# Shaping a minibinder for an HD domain protein

A phenylalanine sits on one of the helices of our target, an HD domain-containing protein from Bacillaceae. Around it lie aliphatic side chains, a loop carrying an arginine and, farther off, a tryptophan and a lysine.

The target sequence: MSVIQKAISFAAKAHKNQYRKSTDIPYITHPFAVGMLLQEAKCTDAVVAAGILHDTIEDTSTTFEELTEHFGVQIANLVRVASEHDKSLPWSQRKQHTIDMLKDAN

We began with this 74-residue minibinder: MEDYLIIVKATKALVRELIKKGSKERAKEYRKVLKKLDKLEAAIEAGEVSSKQAKVNLGSLTIFAVSQYEEENQ

In silico complex, binder last:
């Protein structure tokens, strides 16, 4: 199973029963869309995986240690960096900011 | 493939919300997207698409739906 597929599976489980505020729309649509945008932008598989996972630490019970165990320290660090920068911006800006940050972080 | 079923169902929920809140003209477009999602869901359930095909097709539809949702809620 590829690292991207593992990230999709992990995020789908981690965000289970989470919804967009005041809706019945499952939250998973957001991180999945971010990951697929990163893939369209030709980012590495590690960056794509980090995009899919980027809200898991902040919005679920997922820990940095758990991500490191499943995906390695590189991906876990990318997730932590992406989590720290996204909260104050509109989604379209957060999307582009997340893409830019992950490309620059290497 | 179960993860893609979870995500296709989630994207359908998002598109249904777009239909509910959109203009009559935009809702017509969103119903076409919902039909594409129904077809993709059925193909996934039948084992008729690869994981790669499911990811690409669902990815495109989900990017579209999420982008439309954020645009309409700004």
């Amino acid at each position: 199973m590829s690292v991207i597929q593992k990230a999709i599976s992990f995020a789908a489980k981690a965000h289970k029963n989470q919804y967009r505020k005041s809706t019945d729309i499952p939250y998973i649509t957001h991180p999945f869309a971010v990951g697929m945008l990163l893939q369209e932008a030709k980012c590495t598989d590690a960056v794509v995986a980090a995009g899919i996972l980027h809200d898991t630490i902040e919005d679920t019970s997922t820990t940095f240690e758990e991500l490191t165990e499943h995906f390695g320290v590189q991906i876990a660090n990318l997730v932590r960096v992406a989590s720290e920068h996204d909260k104050s911006l509109p989604w379209s800006q957060r999307k582009q900011h997340t893409i830019d940050m992950l490309k620059d972080a290497n | 493939m179960e993860d893609y079923l979870i995500i296709v169902k989630a994207t359908k929920a998002l598109v249904r919300e777009l239909i509910k809140k959109g203009s009559k003209e935009r809702a017509k477009e969103y119903r076409k997207v919902l039909k594409k999602l129904d077809k993709l869901e059925a193909a996934i359930e039948a084992g008729e698409v690869s994981s790669k095909q499911a990811k690409v097709n669902l990815g495109s539809l989900t990017i579209f739906a999420v982008s439309q949702y954020e645009e309409e809620n700004q």

Nothing here was measured; the structures and binding effects are all computational predictions.

The binder's first and third helices met the target around that phenylalanine, Phe32. A script chose the swaps, and each design was built on and compared with the best so far, which I'll call the template.

## S60T/I63F/E70R

Against the target, S60T/I63F/E70R was predicted to perform far worse than the template. All three positions lay on helix 3. Ser60 had grazed the target's Glu40, Ile63 had rested on its Ala33, Met36 and Leu37, and Glu70 had formed a salt bridge with its Arg20. The variant could not be placed reliably. Arginine facing arginine may have repelled, but no swap can be blamed alone.

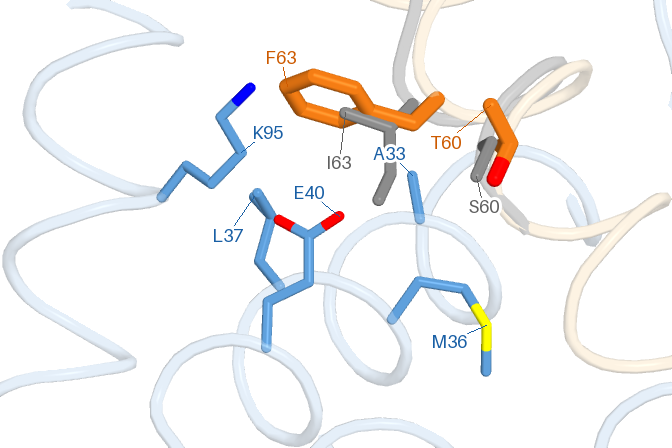
I63F and S60T near the target's Ala33, Met36, Leu37 and Glu40, with old side chains gray, new ones orange and target residues blue. The close-ups each come from a single predicted structure, whose polar contacts are dashed; the text follows the consensus of the predictions, so the two can differ.

## L58W/T62L/I63Y

With L58W/T62L/I63Y introduced, predicted affinity fell sharply. Leu58 and Thr62 had both leaned on the target's Phe32, with Ile63 against the same target helix. No trustworthy complex emerged, perhaps because three larger side chains crowded a close-fitting face.

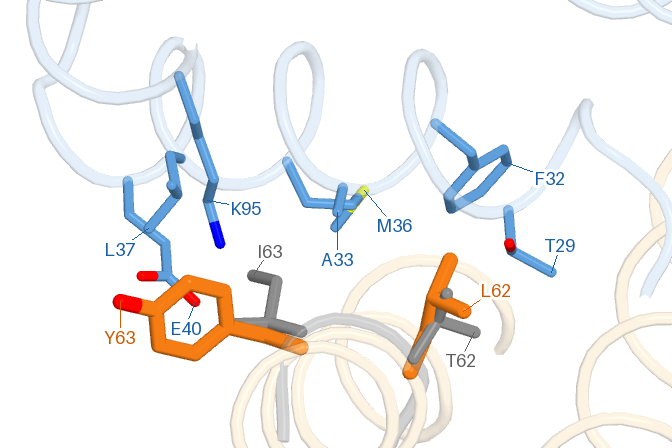
I63Y and T62L beside the target's Thr29, Phe32, Ala33, Met36 and Leu37.

## L14M/E17R/Y69G

For modelled binding, L14M/E17R/Y69G was inconsequential. On helix 1, methionine kept Leu14's contacts with the target's Ile25 and Thr29, while position 17 shifted from Ile25 to the target's Thr23. On helix 3, glycine gave up Tyr69's contacts with the target's Arg20 and Ile25. Either these changes mattered little or they cancelled out, and the template stayed.

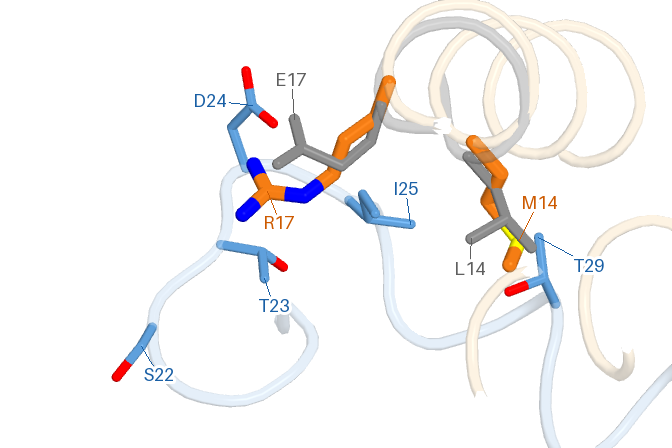
L14M and E17R near the target's Thr23, Asp24, Ile25 and Thr29.

## A10G/L58F

The A10G/L58F variant did far worse than the template in the predictions, with no dependable placement. Ala10, on helix 1, had touched the target's Pro26. Glycine removes that methyl group and can loosen a helix, while a ring replacing Leu58 may have crowded the target's Phe32.

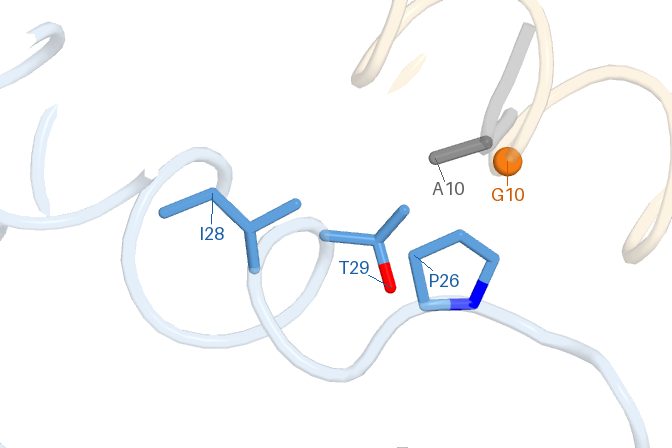
A10G by the target's Pro26, Ile28 and Thr29.

## L58F/E70M

With L58F/E70M, computed affinity dropped steeply, and the binder's position was again uncertain. Besides repeating the ring at position 58, this design removed the charge with which Glu70, lying against the target's Trp91, had paired with its Arg20. Either could have been responsible.

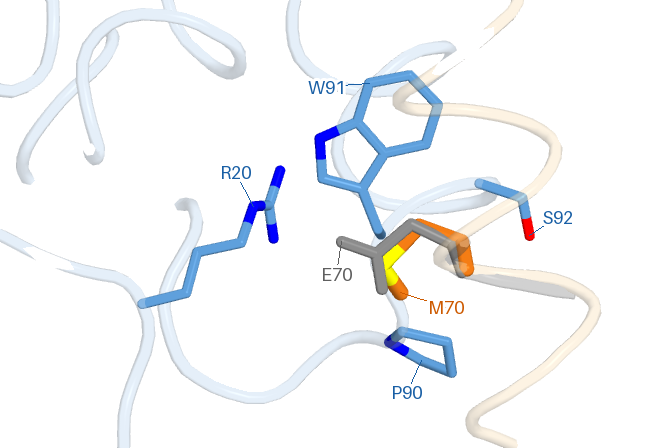
E70M, overlaid on the earlier pose, with the target's Arg20, Pro90, Trp91 and Ser92.

## S60M

For predicted binding, S60M was very harmful. Ser60 had only brushed the target's Glu40, yet this swap alone left no credible complex. So faint a contact doesn't explain the loss, though the position may need a very small side chain.

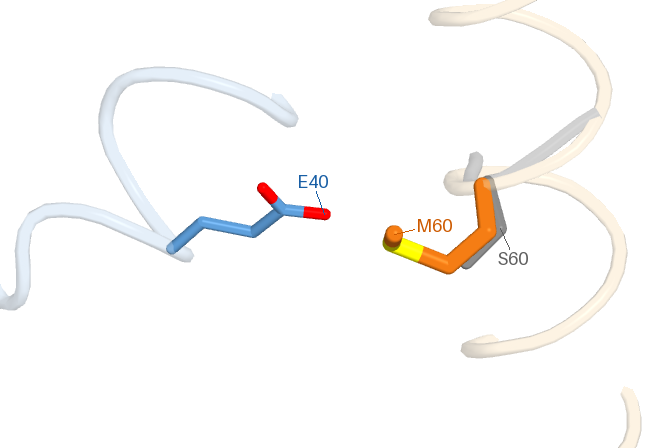
S60M, overlaid on the earlier pose, beside the target's Glu40.

## A10I/L58W

A10I/L58W was predicted to bind far less well than the template. The binder adopted a different pose, and neither new residue held a lasting contact, whereas Ala10 and Leu58 had met the target's Pro26 and Phe32. The added bulk probably didn't fit the original arrangement.

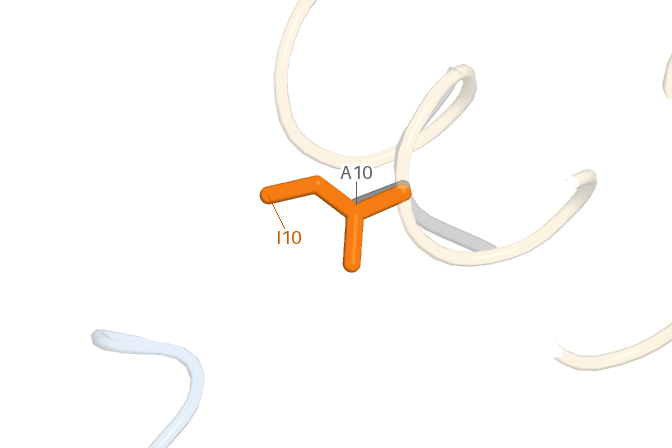
A10I, with the old binder overlaid on the new pose and no target residue close enough to draw.

## D3N/I63S/V66I

Once D3N/I63S/V66I went in, modelled affinity fell a long way, and no pose was convincing. Asp3, early in helix 1, had hydrogen-bonded to the target's Ser9, and Val66, on helix 3, had nestled among its Thr29, Ala33 and Trp91. Serine offers less nonpolar surface than Ile63 and isoleucine needs more room than Val66, but we can't separate the effects.

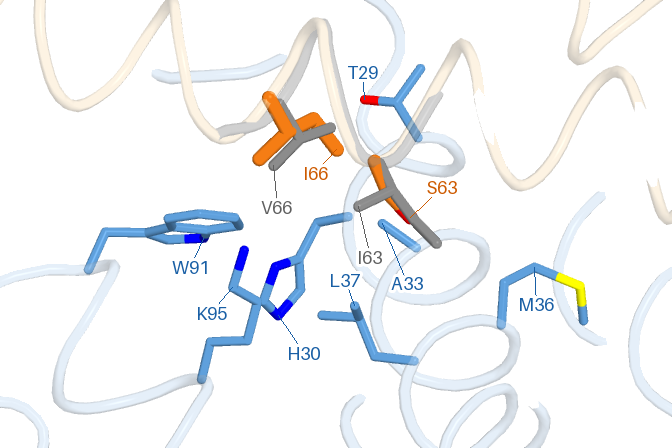
V66I and I63S among the target's Thr29, Ala33, Met36, Leu37 and Trp91.

## A13I

For binding to the target, A13I was predicted to be beneficial. Ala13, on helix 1, had scarcely reached the target's Ile25 and Pro26, and isoleucine settled against both. It apparently filled spare room beside a nonpolar stretch of loop. This design became the template.

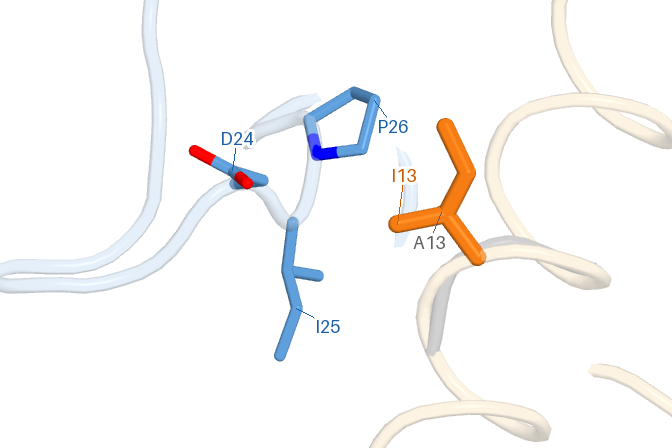
A13I next to the target's Asp24, Ile25 and Pro26.

## I7V

The I7V variant performed far worse than the new template in the modelling. Ile7, on helix 1, had lain against the target's Ile28 and Phe32. With valine, the binder changed pose, and position 7 merely skimmed the target's Ala41 and Cys43. Valine is just one carbon smaller, which suggests that the original fit depended on isoleucine's full reach.

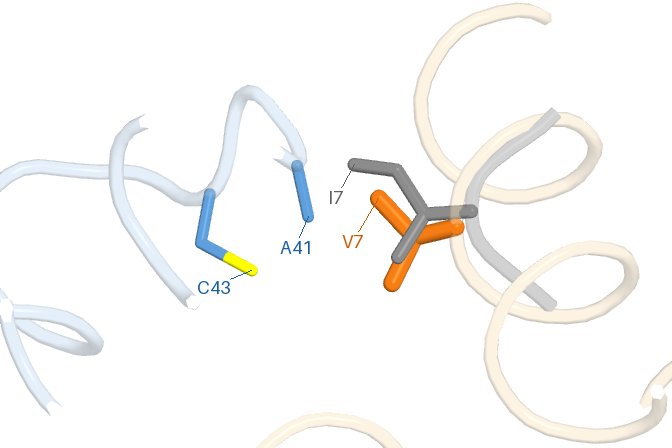
I7V near the target's Ala41 and Cys43, with the old binder overlaid on the new pose.

## E17Y/S60E

With E17Y/S60E, expected affinity plunged, and the binder found no reliable seat. Glu17 had touched the target's Ile25, and Ser60 had been near its Glu40. Like charges may have repelled there, but since neutral methionine also did badly at position 60, size is the simpler inference. The tyrosine's share is unknown.

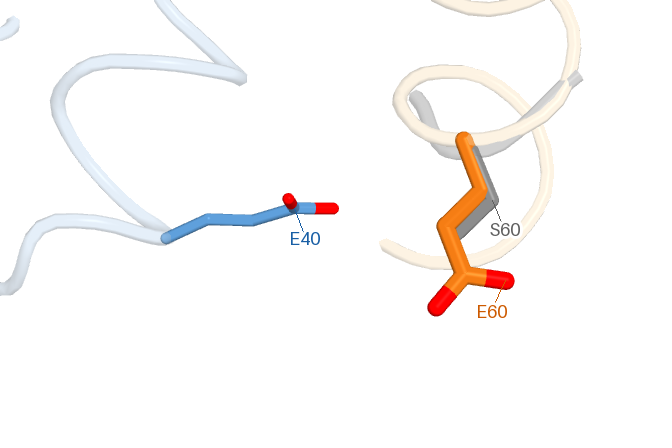
S60E, overlaid on the earlier pose, beside the target's Glu40.

## V8L

For computed binding, V8L was harmful. Neither valine nor leucine at this helix 1 position kept in touch with the target, yet the pose changed. The contacts don't tell us why; the binder's own packing may have been disturbed.

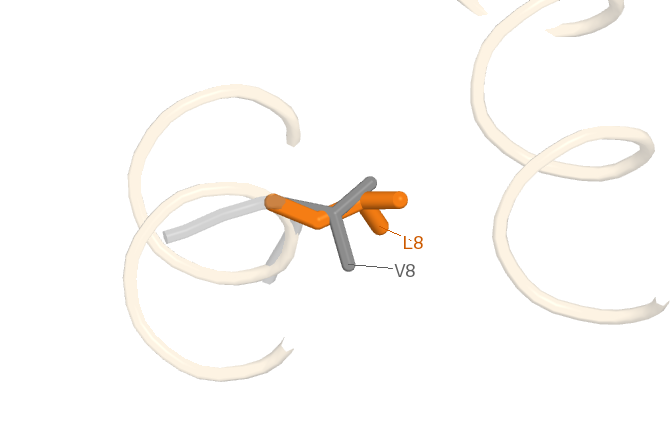
V8L, with the old binder overlaid on the new pose and no target residue within drawing range.

## E17D/E70D

Against the target, E17D/E70D was predicted to outperform the template. Both side chains kept their charge and became shorter. Asp17 still touched the target's Ile25, while Asp70 held the salt bridge to its Arg20 and added one to its Lys95. The binder's positions 66 and 70 lost contact with the target's Trp91. The added bridge is a plausible cause, though neither swap was tested alone. Both were carried forward.

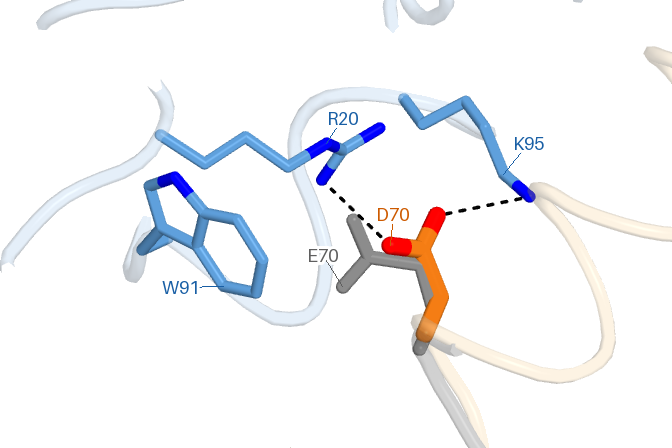
E70D with the target's Arg20, Trp91 and Lys95.

## E48K

With E48K introduced, predicted affinity held steady. This binder loop position had no persistent target contact with either charge, which probably explains the indifference. Elsewhere, the binder's Asp70 came against the target's Trp91. The template was unchanged.

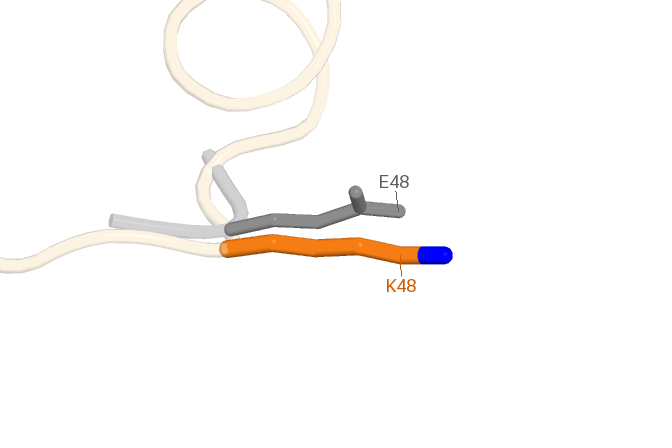
E48K, with no target residue near enough to draw.

## I63T

For modelled binding, I63T made little difference. Threonine retained Ile63's contacts with the target's Ala33, Met36 and Leu37, though not the one the template made with its Glu40. Both side chains branch at the beta carbon, so a compact, branched shape may be enough here. The template kept isoleucine.

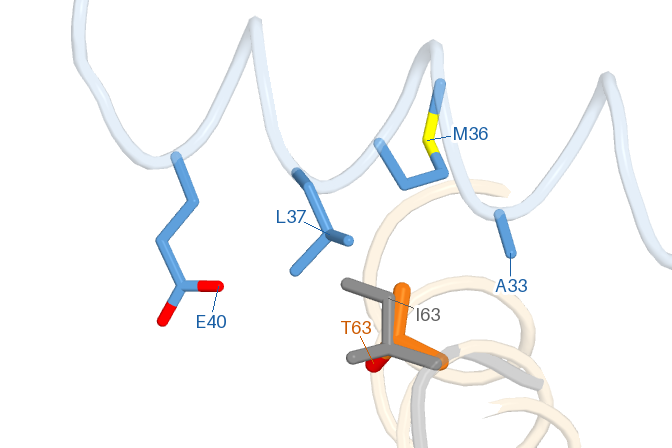
I63T against the target's Ala33, Met36, Leu37 and Glu40.

## L14W

The L14W variant was predicted to fall far short of the template. Tryptophan kept leucine's contacts with the target's Ile25 and Thr29 and reached its Arg20, while the binder's Val66 and Asp70 gained contact with the target's Trp91. Added contacts don't explain a loss. Perhaps the rigid ring strained a space that had accepted flexible methionine.

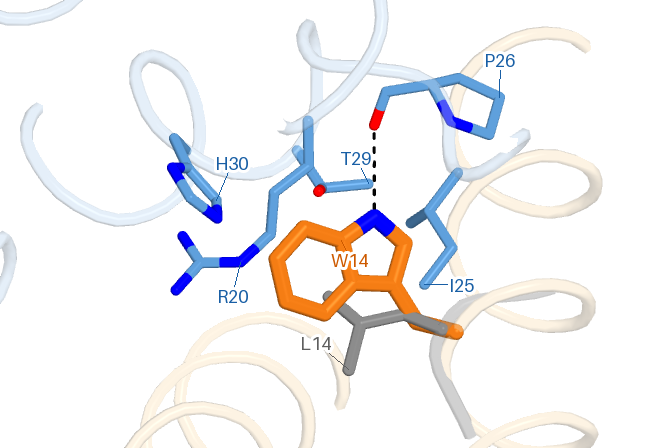
L14W amid the target's Arg20, Ile25, Pro26, Thr29 and His30.

## K55L/N57Q/S67N

With K55L/N57Q/S67N, all on helix 3, computed affinity rose. Lys55 had lain along the target's Ile8 and Met36; leucine met its Phe32 and Met36, an oily surface that should suit an uncharged side chain. Ser67 had hardly reached the target's Lys95, and asparagine hydrogen-bonded to it. Position 57 stayed clear of the target. Meanwhile, the binder's Ser51 replaced its Tyr4 as hydrogen-bond partner to the target's Gln5. The credit can't be divided, and all three swaps entered the template.

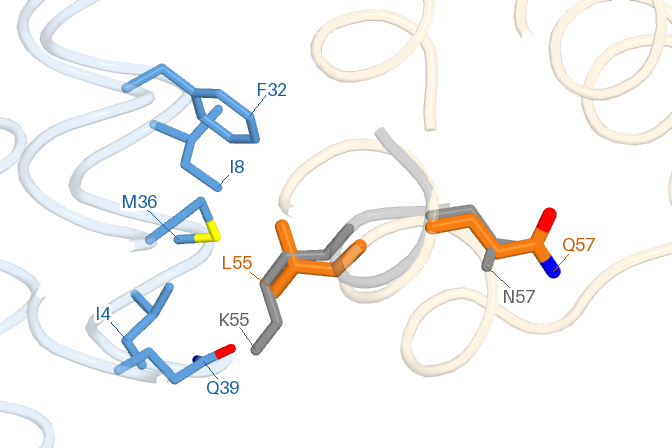
K55L and N57Q with the target's Ile4, Ile8, Phe32, Met36 and Gln39.

## D3A/L14A/L58A

For predicted binding, D3A/L14A/L58A was harmful. Ala3 touched the target's Ile8 and Ser9 but lacked aspartate's hydrogen bond to Ser9. Ala14 kept the target's Ile25 and lost its Thr29, while Ala58 still reached its Phe32. The binder's Ile6 and Leu55 gained contacts with the target's Ala12 and Ile4, respectively, but the binder's Gln74 lost a hydrogen bond to the target's Ser92. Thinner packing and lost bonds probably outweighed the gains.

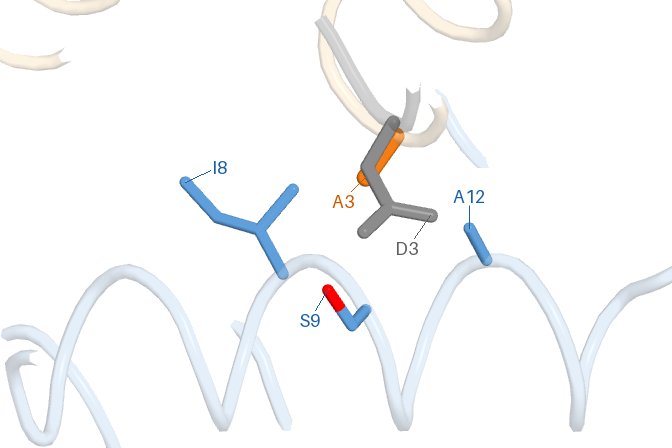
D3A beside the target's Ile8, Ser9 and Ala12.

## The resulting binder

The best design carried A13I/E17D/K55L/N57Q/S67N/E70D. It was predicted to bind far better than the starting binder, with a confidently modelled interface.

Its sequence: MEDYLIIVKATKILVRDLIKKGSKERAKEYRKVLKKLDKLEAAIEAGEVSSKQALVQLGSLTIFAVNQYDEENQ

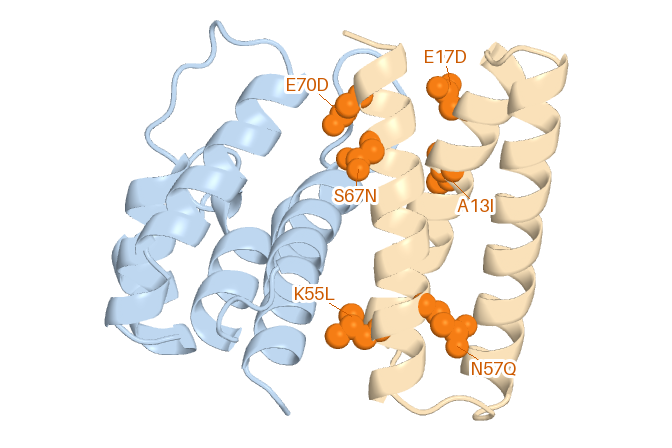
The whole final complex, with the target pale blue, the binder pale orange and side chains that differ from the start as orange spheres.

## What this target wants

The predictions favor modestly sized, mostly aliphatic side chains around the target's Phe32, supplied by the binder's Ile7, Leu55, Leu58 and Thr62. Position 7 needed isoleucine over valine. Farther along that target helix, Val66 and Ile63 carried the interface, and threonine could stand in at 63.

Against the target's Ile25 and Pro26, the predictions favor isoleucine at binder position 13, flanked by a small Ala10 and a medium-sized leucine, or perhaps methionine, at 14.

At the edges, they favor polar partners: the binder's Asp70 between the target's Arg20 and Lys95, its Asn67 toward Lys95, and its Asp3 toward the target's Ser9. These preferences came from combined swaps and are less certain.

The predictions argue against tryptophan at binder position 14, leucine at 8 and anything larger than serine at 60. Rings at 58 or 63, and loss of the negative charge at 70, appeared only in much poorer designs, though always alongside other swaps.